# Designing a nanobody against a Terrabacter ANTAR domain

The target is an ANTAR domain-containing protein from an unclassified Terrabacter: MPERAVELATAFAAHAAATIATARKVEQLELAMVTRQEIGQAVGILMERHGLTAESAFTYLRRLSQNGNVKLRDLAEELRLTGRLPDDDRGPECPTASDRAEPGRE

The starting nanobody, numbered sequentially along its chain, is: QVQLVESGGGLVQAGGSLRLSCAASESIFSFKNIGWFRQAPGPEREFVATIIIEDDETYYRNSVKGRFTISRDNAKNTVYLQMNNMKPEDTAVYYCAAGNKDYPFSADTQDYWGQGTQVTVSS

A model of the two together, with the target as the first chain:
């Protein structure tokens, strides 16, 4: 009886360890996919707003990342969540006032 | 005060070429970016092309990439837009713009504007 109980406990422990390892790997893959999706969304925002090519939008984001020593995914997340990049000096939702001709605005 | 003066606009047939010039009243190195926007009939100026002065990197609107080339002459404080293989949809008033903000793709971030030069492409 003790030897069979030890074998069963060992088998359960092995299955639990494998399940935990698999869950951690799935989590790592999901995080990588989310990061890539966020960068793609940021590229798409720039393409839509300004008519840029995907290459130009990505190259600009990479330039900001390198020059500002900021992770590319953090720039992409900022653009997705706020609609702005760190180099965008437009004031935060200032009252529109709609003064003077404002060319290029939607 | 900073002044930007565009020249070189005019009438051209589809498939033809024009070169626009933008002369700045001071050194172009006082700007972070200098480039071109255009406004067709309608409410907005759209980005066309720009140079980032610090790195000499250039960016283009998708619809003009491969046909338009932006360049500069530092000695003359002048930026050029060479427009080749022009199409009727390129018809617009072209504006030179310069900014001291880093974001070059929006009209809202440009600090100085020229008066504009008309470009008309006949079919």
């Amino acid at each position: 009886m003790p030897e069979r109980a030890v074998e069963l406990a060992t088998a359960f422990a092995a299955h639990a360890a494998a399940t935990i390892a698999t869950a951690r790997k799935v989590e790592q893959l999901e995080l990588a996919m989310v990061t890539r999706q966020e960068i793609g969304q940021a590229v798409g925002i720039l393409m839509e707003r300004h008519g840029l090519t995907a290459e130009s939008a990505f190259t600009y984001l990479r330039r900001l990342s390198q020059n500002g020593n900021v992770k590319l995914r953090d720039l992409a997340e900022e653009l997705r969540l706020t609609g702005r990049l760190p180099d965008d000096d437009r004031g935060p939702e200032c009252p529109t006032a709609s003064d003077r001709a404002e060319p290029g605005r939607e | 005060q900073v002044q930007l003066v565009e020249s070189g606009g005019g009438l051209v047939q589809a498939g033809g070429s024009l070169r626009l010039s933008c002369a700045a009243s001071e050194s172009i190195f006082s700007f972070k970016n200098i480039g071109w926007f255009r406004q067709a009939p309608g409410p907005e100026r759209e980005f066309v092309a720009t140079i980032i002065i610090e790195d000499d990197e250039t960016y283009y609107r998708n619809s003009v990439k491969g046909r338009f080339t932006i360049s500069r002459d530092n000695a003359k404080n002048t930026v050029y837009l060479q427009m080749n293989n022009m199409k009727p949809e390129d018809t617009a008033v072209y504006y030179c713009a310069a900014g001291n903000k880093d974001y070059p793709f929006s009209a809202d971030t440009q600090d100085y504007w020229g008066q504009g030069t008309q470009v008309t492409v006949s079919s």

Nothing here is measured: the structures and all effects on binding are a model's predictions.

## CDR3 and the target's H50, L52 and Y60

Is the variant with F105Y and D108N, both in CDR3, predicted to bind the target worse? Yes, far worse, with no reliable placement on the target. The binder's F105 ordinarily rests against target H50, L52 and Y60, while its D108 only grazes target R90. An added hydroxyl may suit that hydrophobic patch poorly, although the mutations are not tested separately.

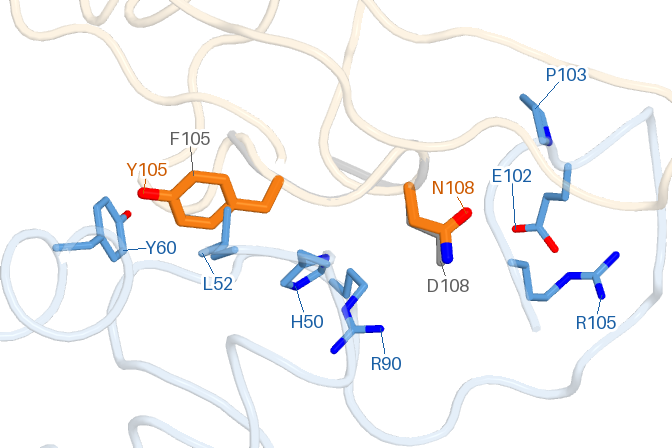
F105Y and D108N, overlaid on the earlier pose near target H50, L52, Y60 and R90, with old side chains gray, new ones orange and target residues blue. Throughout, dashed lines are the polar contacts of just the one model drawn; only those that persist from model to model count as bonds in the text.

With D102Y and F105T in CDR3, does predicted binding drop? Yes, steeply, and again no dependable pose emerges. The binder's D102 lies against target D87 and makes a backbone hydrogen bond to target Y60. Tyrosine adds bulk there, while threonine is probably too small to replace the ring at 105.

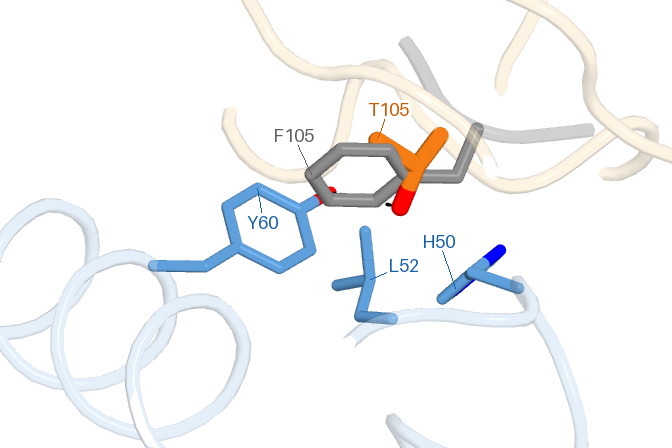
F105T beside target H50, L52 and Y60.

In the model, do D102T and D108S tighten or loosen the complex? They tighten it, and this variant becomes the parent sequence, the design on which later steps build. The binder's T102 only brushes target Y60 and D87, and S108 grazes target R105. Binder E54 gains a salt bridge to target R63 and binder Y103 reaches target D88, though binder K101 leaves target D89. Removing negative charge near the acidic target loop D87–D89 plausibly helps.

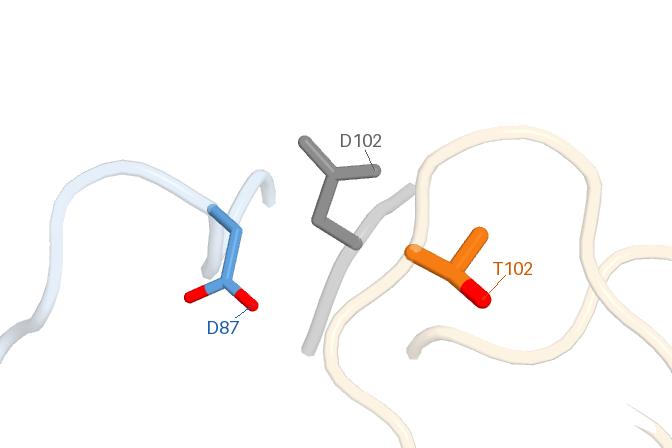
D102T beside target D87.

## CDR2 and the helix carrying R63

Is the D55N, S108D variant expected to bind worse than the parent sequence? Yes, much worse, and the model cannot place it with confidence. D55 in CDR2 forms a salt bridge with target R63, which neutral asparagine cannot reproduce. S108D restores a peripheral residue that the starting design tolerates, so suspicion falls mainly on D55N.

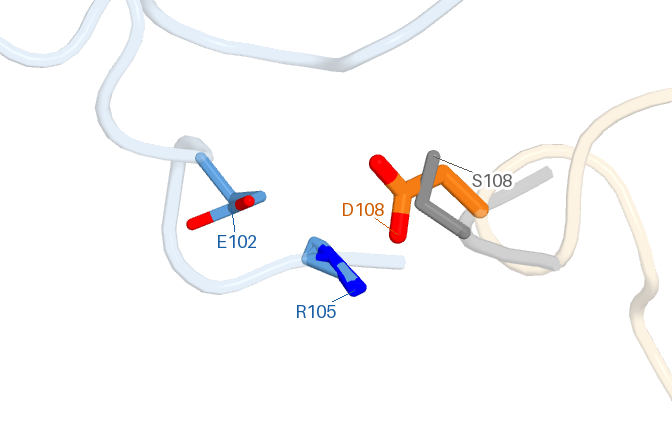
S108D, overlaid on the earlier pose near target E102 and R105.

Consider E57N in CDR2 with T109K in CDR3: does modelled binding drop? Yes, it drops. The binder's E57 leans on target T59 and pairs with R63, whereas N57 only skims R63. Binder K109 stays at the fringe of the acidic target loop, much as threonine does, with no salt bridge to compensate.

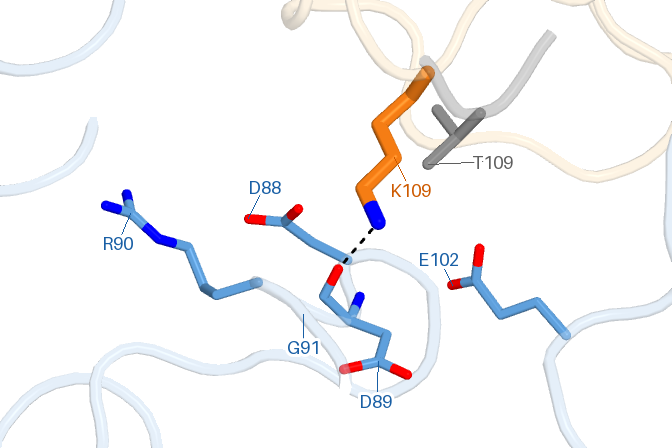
T109K near target D88, D89 and R90.

Do I52F in CDR2 and N100L in CDR3 tighten or loosen the computed complex? They tighten it, and both join the parent sequence. The binder's I52 contacts target R63, and F52 reaches target Y60 as well. A flat aromatic ring is a natural partner for arginine. Binder position 100 has no lasting target contact before or after, so any contribution from it is probably indirect.

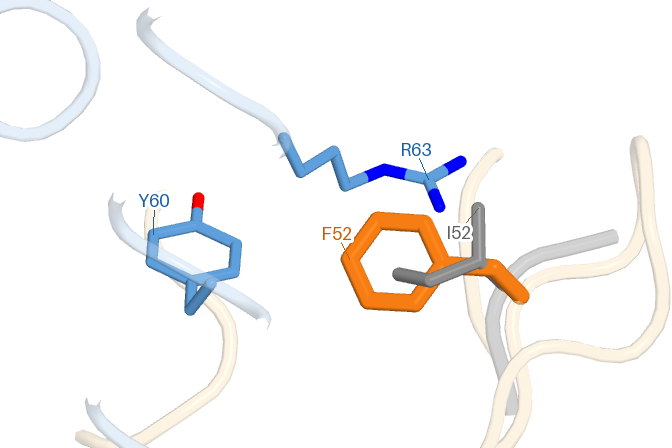
I52F beside target Y60 and R63.

## CDR3 between the helices and the acidic loop

Is the Y103W, F105N variant predicted to bind worse? Yes, by a wide margin, with no trustworthy pose. In the parent sequence, Y103 hydrogen-bonds to target H50 and nestles among target Y60, D87 and D88, while F105 covers the neighboring patch. Tryptophan lacks the hydroxyl and asparagine lacks the ring, so two central residues are disturbed together.

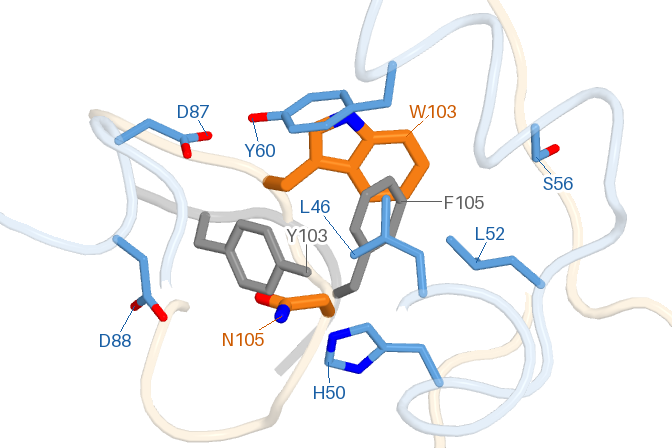
Y103W and F105N, overlaid on the earlier pose near target H50, L52, Y60 and D87.

With Y103T and T109Y, does predicted binding fall? Yes, it falls. The binder's T103 makes a backbone hydrogen bond to target D87 but gives up tyrosine's contacts with H50 and Y60, apparently lacking the reach. Binder framework residue R61 also loses its hydrogen bond to the target H50 backbone. The larger ring at binder 109 still only grazes target D88.

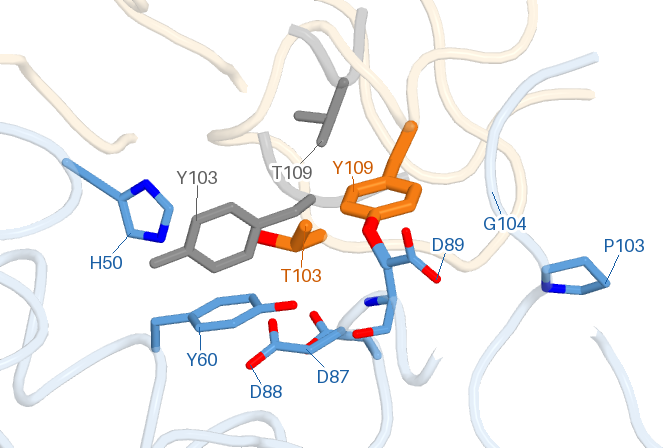
Y103T and T109Y near target H50, Y60, D87 and D88.

In the model, do F52D and T102Y tighten or loosen the complex? They loosen it greatly. The binder's D52 forms a salt bridge with target R63, but contact with target Y60 goes, as does binder E54's bridge to R63. The acids may simply be competing for one arginine. Binder Y102 lies against target D89 and R90, where threonine only brushes D87, so new contacts alone do not guarantee improvement.

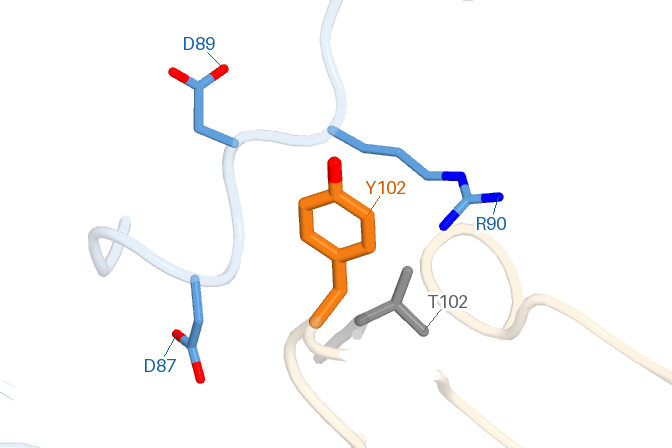
T102Y near target D87, D89 and R90.

## The flanks of CDR3 and the target's R90

Is the K101G, A107V variant expected to bind worse? No, better, and it becomes the parent sequence. Neither binder position holds a steady contact beforehand, and afterward G101 merely grazes target R90. The gains lie elsewhere: binder Y103 meets target L85, T109 settles on target D88, and D111 forms a salt bridge with target R90. These appear to outweigh the loss of binder F52's contact with target Y60 and binder E54's bridge. Glycine may let CDR3 settle differently, though valine could contribute too.

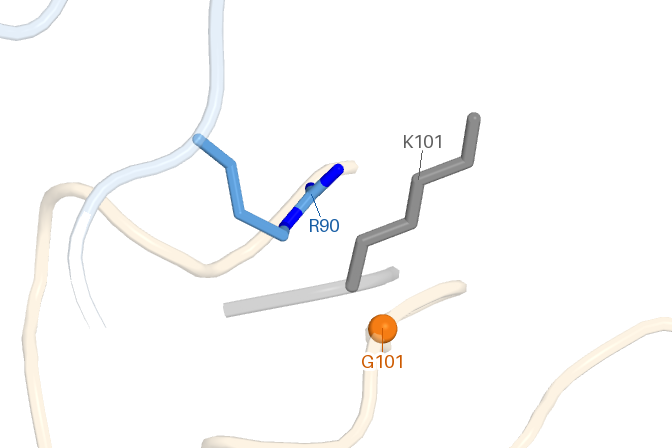
K101G beside target R90.

Take F52I with T109I: does computed binding drop? Yes, sharply. The binder's I52 still contacts target R63, but I109 loses threonine's contact with target D88 and its backbone hydrogen bond to R90. Binder E54 regains its bridge to R63, while binder D111 loses its bridge to R90. A greasier side chain may sit poorly against this charged loop, and the ring at 52 is gone as well.

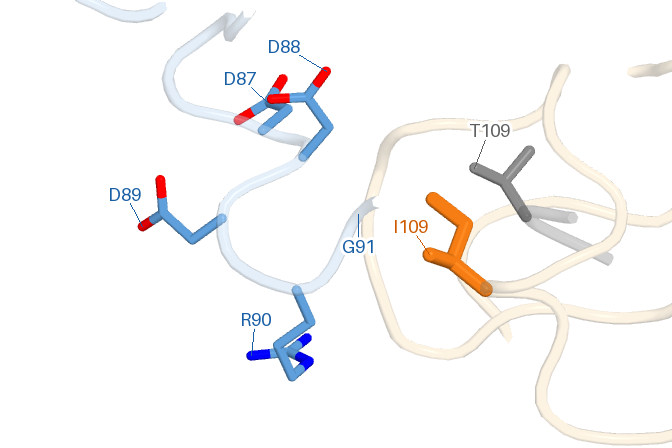
T109I near target D88, D89 and R90.

Do G101E and V107R tighten or loosen the modelled complex? They loosen it. The binder's E101 finds no steady partner, and R107 only skims target G104 and R105. Some CDR2 contacts return, but binder Y103 leaves target L85 and T109 leaves target D88. This partly reverses the previous improvement, consistent with glycine and valine shaping the loop.

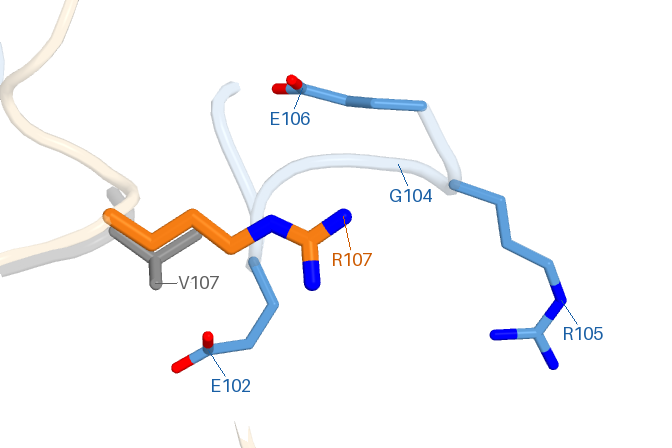
V107R near target G104 and R105.

Is the E57S, G101K variant predicted to bind worse? Yes, worse. Serine at binder 57 gives up glutamate's contact with target T59 and its salt bridge to R63. Binder K101 does pair with target D89, but the CDR3 contacts to target L85, D88 and R90 that arrive with K101G and A107V disappear. The new charge pair seems insufficient compensation.

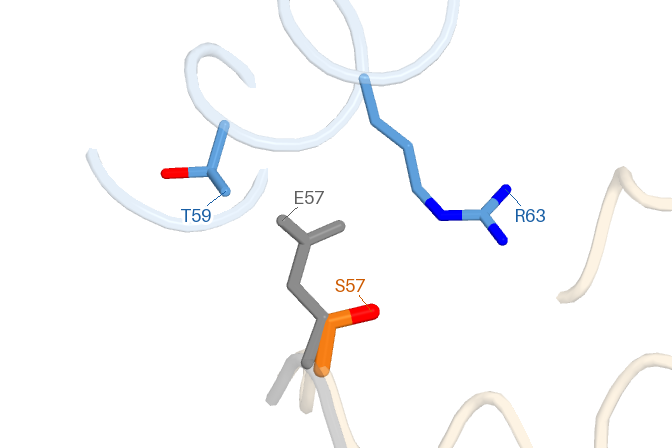
E57S beside target T59 and R63.

## The aromatic center of the interface

With Y103F and S108Y, does predicted binding drop? Yes, heavily. The binder's F103 keeps most of tyrosine's neighbors and reaches target L46, but without a hydroxyl it loses the hydrogen bond to H50. Binder Y108 contacts target G91 and P92, where serine only grazes R100. Binder framework contacts with target T53 and S56 are also lost, so the damage may have several sources.

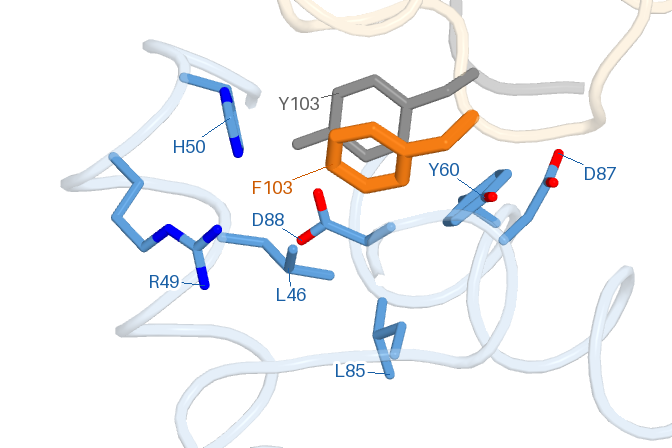
Y103F among target L46, H50, Y60 and L85.

In the model, do T58N and Y59M in CDR2 tighten or loosen the complex? They loosen it considerably, and the nanobody shifts. Binder position 58 grazes target S56 either way, and M59 touches the same target residues as tyrosine: S56, T59 and Y60. Yet binder R61 loses its hold on target H50 and G51, and T102 its backbone hydrogen bond to target Y60. A rigid ring may fix the binder's position better than flexible methionine.

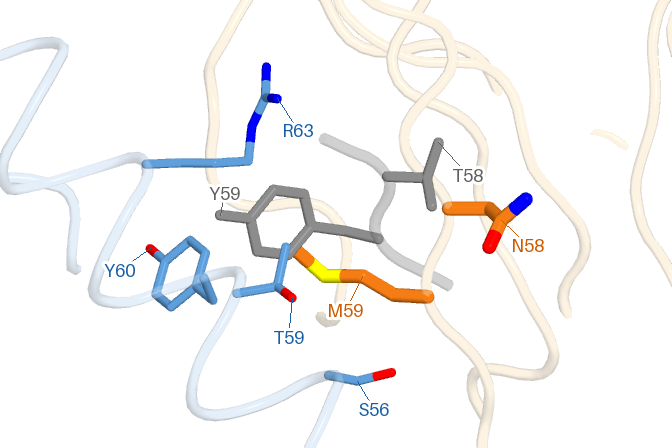
Y59M and T58N near target S56, T59 and Y60.

Is the Y103H, F105W variant expected to bind worse? Yes, far worse, and no convincing pose is found. Both binder positions stay aromatic, but histidine is shorter than the tyrosine that reaches target H50, and tryptophan may crowd the patch at target L52 and Y60. Ring shape appears to matter.

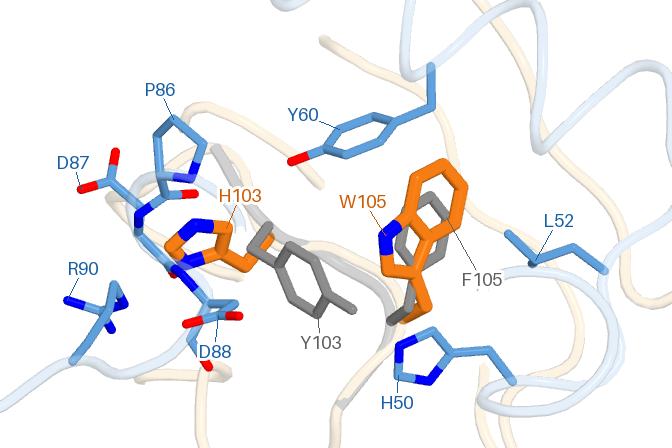
Y103H and F105W, overlaid on the earlier pose near target H50, L52 and Y60.

Given F52L and Y103F, does modelled binding decline? Yes, a great deal. The binder's L52 still lies on target R63, and F103 retains tyrosine's packing partners but not its hydrogen bond to target H50. Both Y103F variants fare badly, which points to the hydroxyl, although each carries a second mutation.

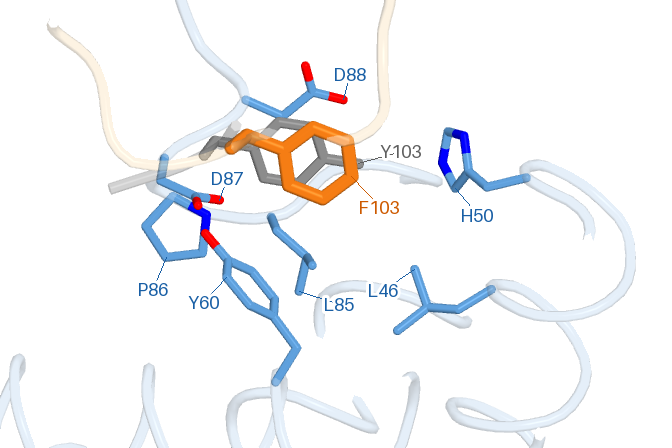
Y103F among target H50, Y60, L85 and D87.

## What the target wants

The best design carries I52F, N100L, K101G, D102T, A107V and D108S. It is predicted to bind far better than the start, with moderate confidence in its modelled interface. Its sequence is: QVQLVESGGGLVQAGGSLRLSCAASESIFSFKNIGWFRQAPGPEREFVATIFIEDDETYYRNSVKGRFTISRDNAKNTVYLQMNNMKPEDTAVYYCAAGLGTYPFSVSTQDYWGQGTQVTVSS

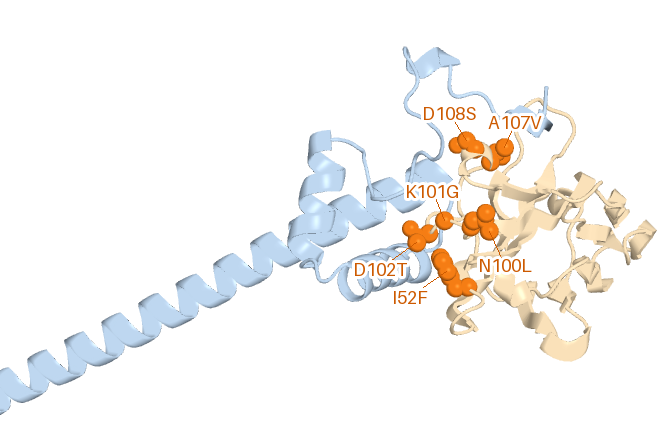
The final complex, with the target pale blue, the binder pale orange and side chains that differ from the start as orange spheres.

Because mutations come in pairs, individual preferences are inferences. At the center, the predictions favor binder Y103, hydrogen-bonded to target H50, and F105, covering target H50, L52 and Y60. Along the target's R63 helix, they favor aromatic rings at binder 52 and 59 and acids at 55 and 57. The binder's framework, untested here, supports this core through F47, Y60, R61, N62 and K65, which meet the target from H50 to S56.

Facing the target's D87–R90 loop, the predictions favor glycine at binder 101 and small, neutral, polar residues at 102, 108 and 109, with binder D111 paired to target R90. They disfavor swapping the central rings, even for close relatives, neutralizing the acids at 55 and 57, and adding bulk or charge along the flanks of CDR3 merely to gain a contact.